Scientist: The binder covers a surface where two neighboring methionines sit among acidic residues, short loops and a lysine-bearing helix. It belongs to Activator of Hsp90 ATPase homologue 1/2-like C-terminal domain-containing protein.

The target sequence is: MSEKSITVSRVIDAPAEEIFEVLTLPAKHPDLDASGTVVSGTDQRIQNVGDVFVMNMHAEMMGGDYKTENHVTGLDPNKLIAWKPCPEGTTVEDNGWEWMYELQPEGSDSTTVTLTYSWEHANPKVTKKISFPLFGEKVLEESLERLASTVAGS

The 64-residue minibinder starts as: SRRERLKEAALRKLREMHRRGIPISYLSVVNIVMNHSKNFGDFSLDEMREIYDEVWEQVQRELQ

A model of the two together, with the target as the first chain:
């Protein structure tokens, strides 16, 4: 058991602030979703570690519609946002995987965005029952491509 | 019992998914049980965890 996360990076032709504005608004997350499962999210901006945002989801593999409660675990303006998703009816302790976006400016109009999908601290009781990773490197790379497109269309 | 009715409803959906060739994981079970539980009244978090595990064990025995 040596692999506990997947990390991908992409240079996006936008200032970090514009990218962060997209990442902190759950209503924009369906535009970023490469899995085809994210339906909608709240118009309420993520502002603080400890915030919880709800996403409405759909997947045949999940039996149809479902919700996630996403607990913000990291937030550094224009530099980092991270959260742990929890399917409705479960807790962070039941799950424990985490999404993290890191932003590094490359100049005034360009940013390196790094997306990390981690199960390093996931509950071992759950990792025996859920095959991680749930998504491969290609999904994460496509998510960054969609982020670039979404920011460009803003 | 409402617990057994919930398990049967969840298993019926999971069997349908299996017949259609849709992959089933533990997360599938969690979501399907959670969604169906709304039809059978409130269950505690501990009860829900037990139900998730029981259904998952049945799926593995029955459907592989």

Colleague: Every structure and binding effect here is inferred by computation, not observed. Each mutant is compared with the parent sequence, the best design so far.

Scientist: What does L27G/N31V do in the binder's second helix?

Colleague: L27 rests against target M62 and P87, and N31 against target M62 and Y66. The calculation disfavors the pair. No reliable pose emerges, so contacts cannot explain the result.

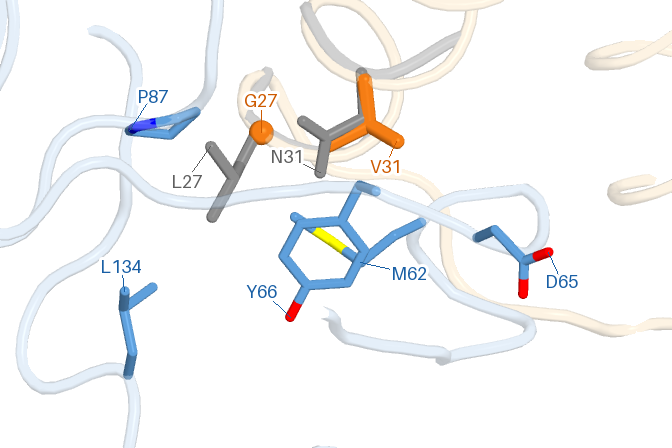
L27G/N31V is laid onto the parent's pose near target M62, Y66 and P87, with old side chains gray, new ones orange and target residues blue. Each close-up shows one of several predicted models, with close polar atoms joined by dashes; the text counts only contacts that most of the models share.

Scientist: And S25I, in the loop before that helix?

Colleague: S25 has no lasting contact with the target. This substitution is strongly favored and enters the parent sequence. Isoleucine lies against target M61, probably burying hydrophobic surface that the small, polar serine leaves exposed.

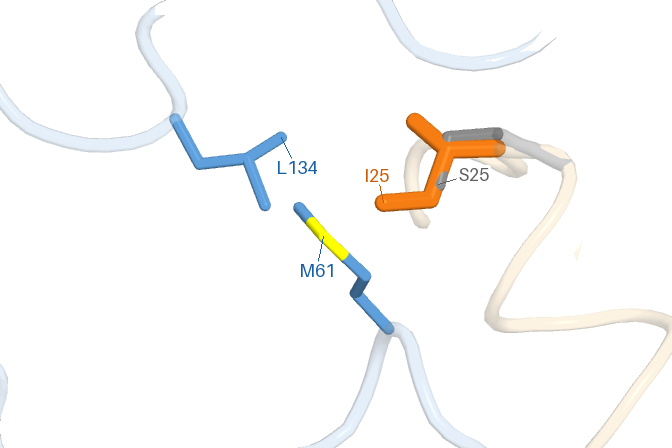
S25I is shown with target M61 and L134.

Scientist: What about Y26W/S28G, in helix 2?

Colleague: Y26 leans on target K129, and S28 hydrogen-bonds to the target's M61 backbone. The calculation favors the mutant, so both substitutions carry forward. W26 reaches target I130 as well as K129, while G28 only grazes M61 and M62. The larger ring may supply the gain, but neither change is tested alone.

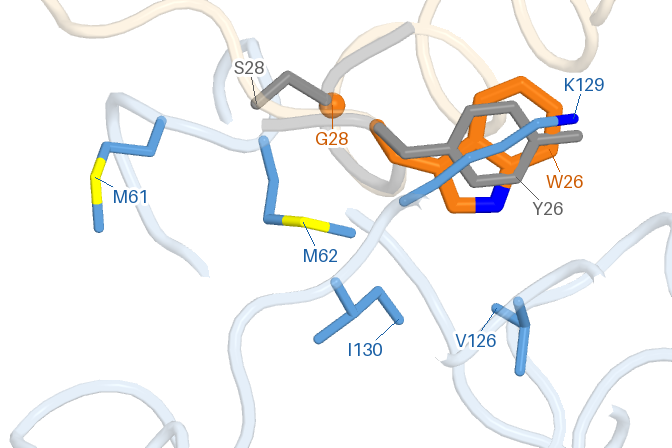
Y26W/S28G is shown with target M61, M62, K129 and I130.

Scientist: How does P23V/W26F fare?

Colleague: Loop residue P23 touches target M61, and W26 spans target K129 and I130. This pair is disfavored. Valine scarcely reaches M61 and phenylalanine keeps only K129, so thinner packing at either site could be responsible.

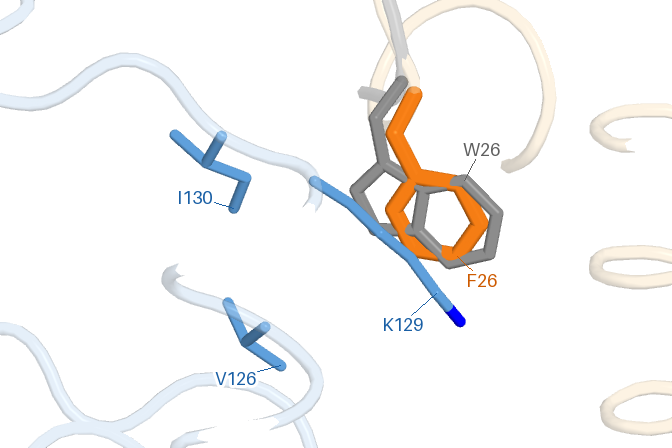
W26F is shown with target V126, K129 and I130.

Scientist: And V30Y/N31A, further along helix 2?

Colleague: V30 brushes target T90, while N31 hydrogen-bonds to the target backbone at M62 and D65 and contacts Y66. The calculation strongly disfavors this mutant. Tyrosine gains packing with target P87 and T90, but alanine merely touches M62. Losing the two hydrogen bonds plausibly hurts, though tyrosine may share the blame.

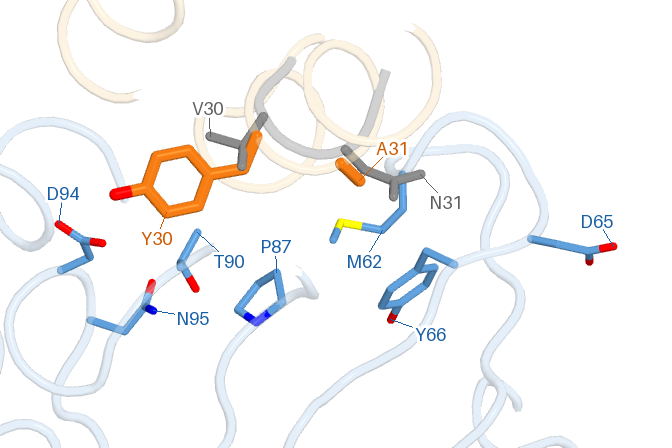
V30Y/N31A is shown with target M62, D65, Y66, P87 and T90.

Scientist: What happens with N31F alone?

Colleague: It replaces that same backbone-bonding asparagine, and it is strongly disfavored. The ring contacts target M62, D65 and Y66 but cannot make the amide's hydrogen bonds, suggesting that packing is a poor substitute here.

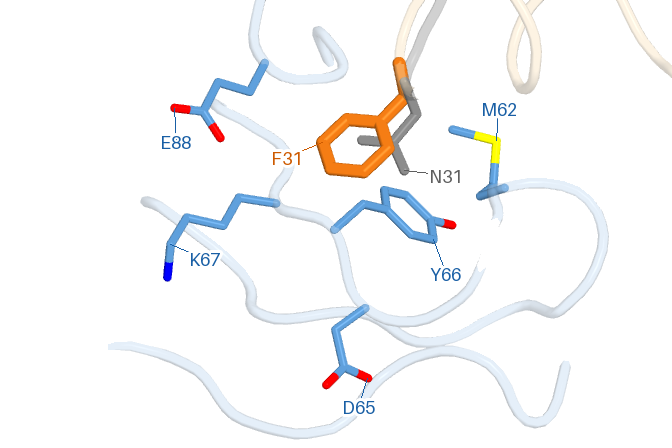
N31F is shown with target M62, D65 and Y66.

Scientist: And N35Q/Q60E?

Colleague: N35, in helix 2, hydrogen-bonds to the target's D65 backbone; Q60, in helix 3, has no stable target partner. The pair is favored and joins the parent sequence. Q35 bonds to target E88 instead, and binder M34 regains a contact with target G89. Glutamine's longer reach may help, but the binder's new E60, though still without a partner, could contribute through charge.

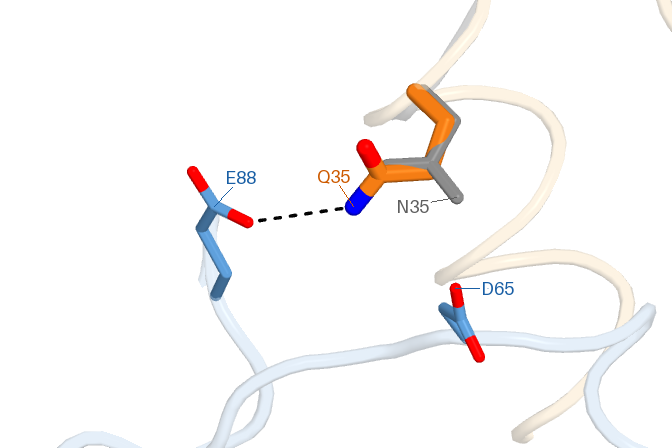
N35Q is shown with target D65 and E88.

Scientist: What does N31I do?

Colleague: N31 holds its two backbone bonds and nestles against target M62 and Y66. The calculation disfavors the substitution. Isoleucine contacts target Y66, P87 and E88, which apparently fails to repay the lost bonds. Binder K38 also loses its salt bridge to target E88.

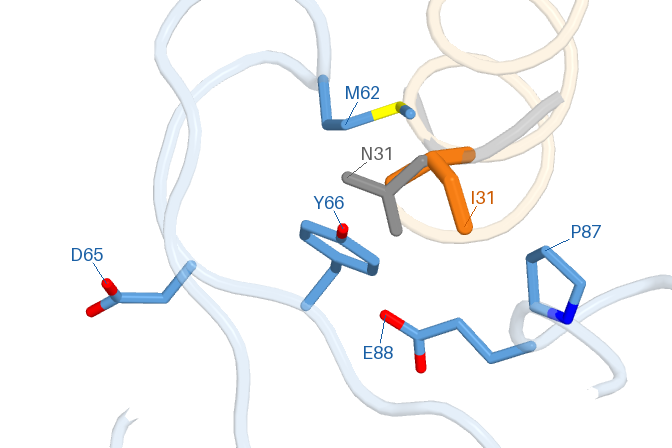
N31I is shown with target M62, D65, Y66, P87 and E88.

Scientist: How about W26K/L45R?

Colleague: W26 covers target K129 and I130; L45, in helix 3, skims target G89, T91 and D94. This mutant is strongly disfavored. R45 forms a salt bridge with D94, but K26 holds no consistent contact. Losing the ring and putting a positive charge near the target's lysine may outweigh that bridge.

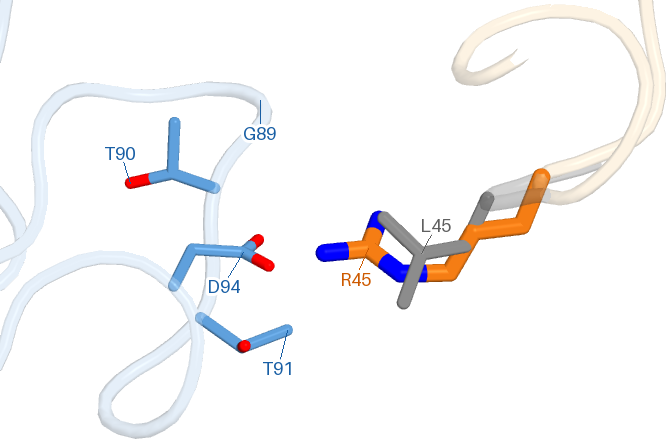
L45R is shown with target G89, T90, T91 and D94.

Scientist: And Y52K, also in helix 3?

Colleague: Y52 hydrogen-bonds to the target's G89 backbone. The calculation is essentially indifferent, and the parent sequence stays. Lysine only grazes target G89 and T90, so the tyrosine's bond seems dispensable.

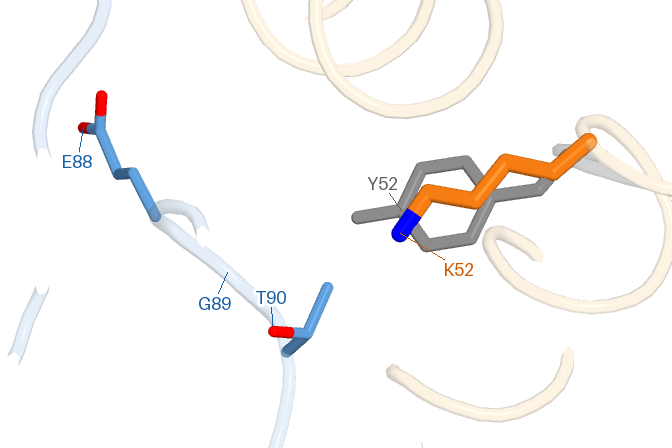
Y52K is shown with target E88, G89 and T90.

Scientist: What comes of P23Y/K38Y?

Colleague: P23 sits against target M61, and K38, in helix 2, pairs with target E88. Together the substitutions are disfavored. Y23 still contacts M61, but Y38 hardly reaches E88, and binder Q35 trades E88 for the target's D65 backbone. Leaving that carboxylate without those partners may be the cost, as may losing proline's rigidity.

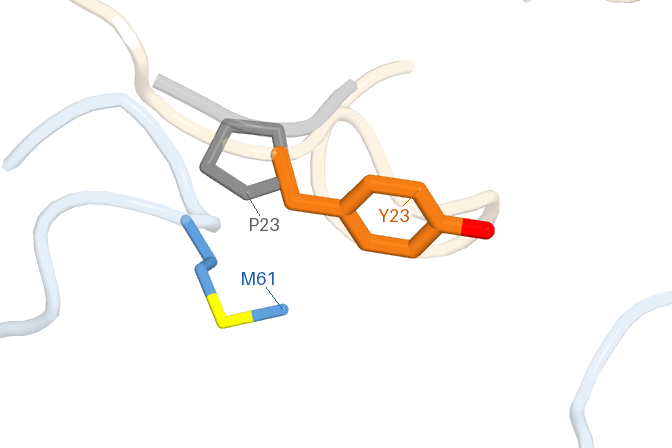
P23Y is shown with target M61.

Scientist: And W26D by itself?

Colleague: The tryptophan lies across target K129 and I130. Aspartate is strongly disfavored by the calculation. It touches both residues, but presumably buries far less nonpolar surface, and binder D53 loses its salt bridge to K129.

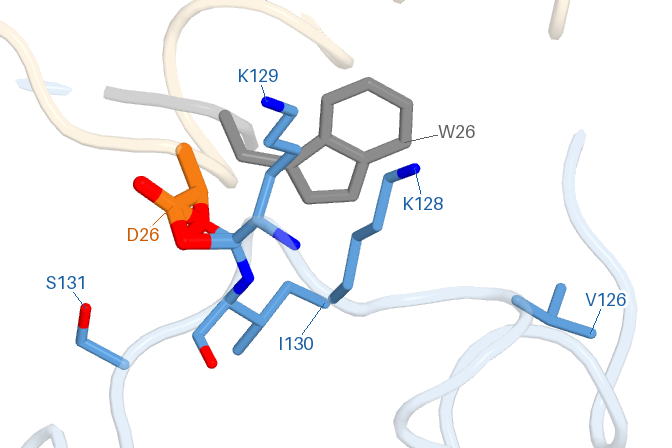
W26D is shown with target V126, K129 and I130.

Scientist: What about W26E/L45T?

Colleague: W26 has those same two partners, and L45 lightly touches target G89, T91 and D94. The calculation strongly disfavors the pair. E26 forms a salt bridge with target K129 but gives up I130, binder D53 loses its own bridge to K129, and T45 has no lasting contact. Complementary charge seems unable to replace the ring.

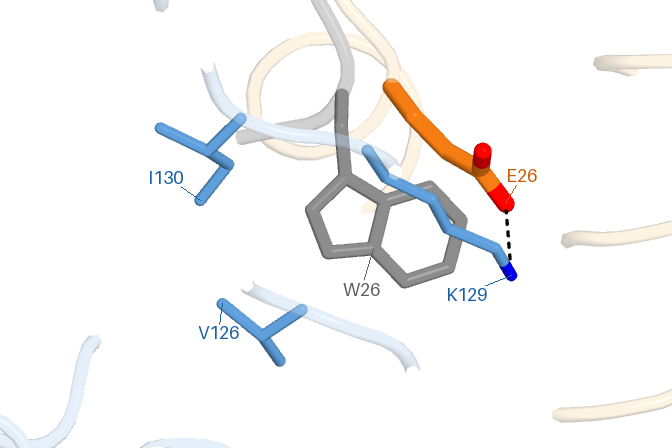
W26E is shown with target V126, K129 and I130.

Scientist: How does G28S/L45R do?

Colleague: Both old residues make only glancing contacts, G28 with target M61 and M62, and L45 around target T91. The mutant is disfavored. S28 bonds to the target's M61 backbone, while R45 bonds to its G89 backbone and touches T91. However, binder P23 loses target M61, binder N31 loses target D65, and binder R49 loses target T91. The new bonds may come at their neighbors' expense.

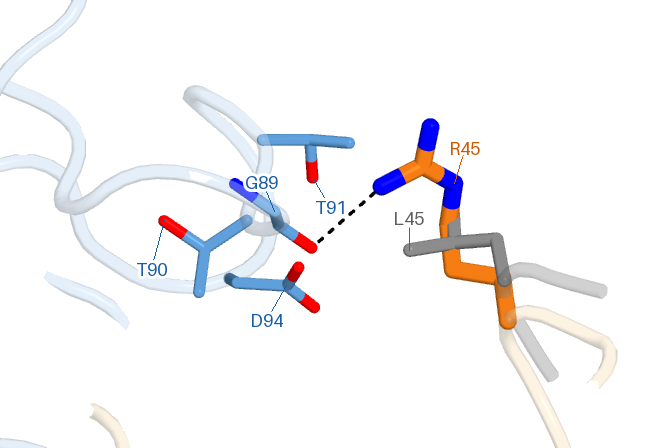
L45R is shown with target G89, T90, T91 and D94.

Scientist: And L27I?

Colleague: In this parent sequence, L27 fits against target M62, W97 and I130. The substitution is strongly disfavored. Isoleucine keeps M62 but swaps the other two for P87, and binder N31 loses its bond to target D65. Branching nearer the backbone probably suits this hydrophobic patch less well.

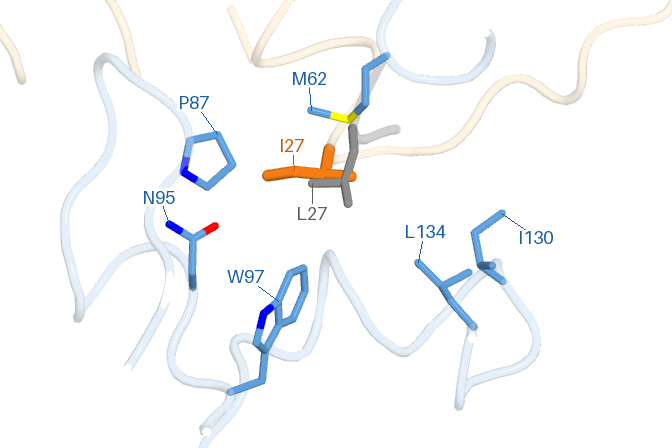
L27I is shown with target M62, P87, W97 and I130.

Scientist: What does N31S/I32F do?

Colleague: N31 bonds to the target backbone at M62 and D65, and its helix neighbor I32 rests on target G63. The calculation strongly disfavors this mutant. Serine keeps the M62 bond but loses target D65 and Y66, while F32 stays on G63 and binder M17 loses its contact there. Serine may be too short, phenylalanine too bulky, or both.

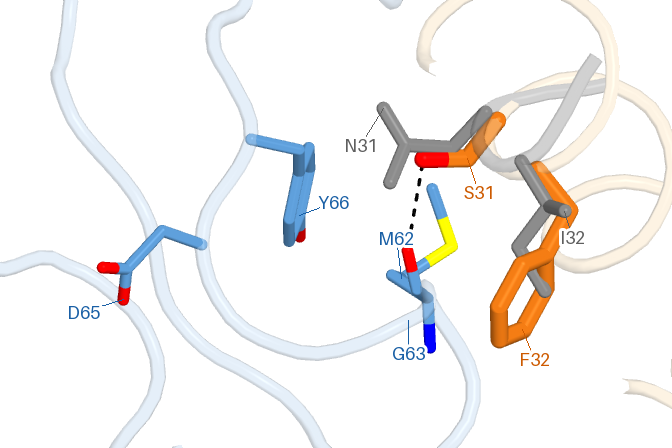
N31S/I32F is shown with target M62, G63, D65 and Y66.

Scientist: Which design comes out best overall?

Colleague: The one carrying S25I/Y26W/S28G/N35Q/Q60E, which is strongly favored over the start and has a confidently predicted interface.

Its sequence is: SRRERLKEAALRKLREMHRRGIPIIWLGVVNIVMQHSKNFGDFSLDEMREIYDEVWEQVERELQ

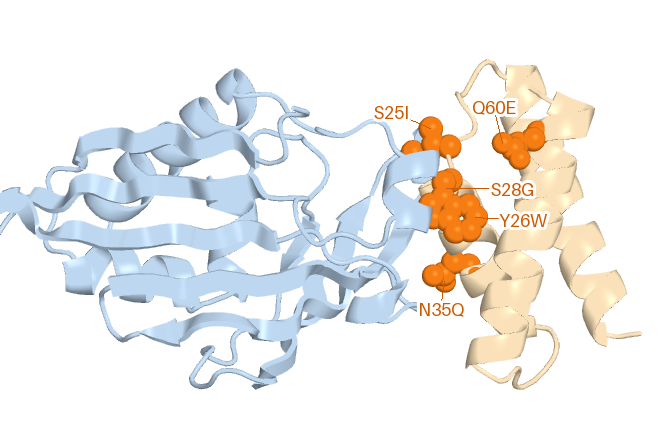
The final complex shows the target in pale blue and the binder in pale orange, with side chains that differ from the start as orange spheres.

Scientist: So what does this target want from a binder?

Colleague: The predictions favor closely fitted hydrophobic packing around a polar anchor. On the binder, that means isoleucine at 25 against target M61, leucine at 27 against target M62, W97 and I130, and tryptophan at 26 across target K129 and I130, accompanied by glycine at 28. The anchor is binder N31, whose amide reaches the target backbone at both M62 and D65.

Around these, the favored model pairs binder Q35 and K38 with target E88, binder R20 with target E60, binder R49 with target D94, and binder D53 with target K125 and K129, although none is tested alone. Binder position 52 appears more tolerant. The predictions argue against a charge at 26, isoleucine at 27, replacing N31, and adding hydrogen bonds or salt bridges at the expense of the central packing.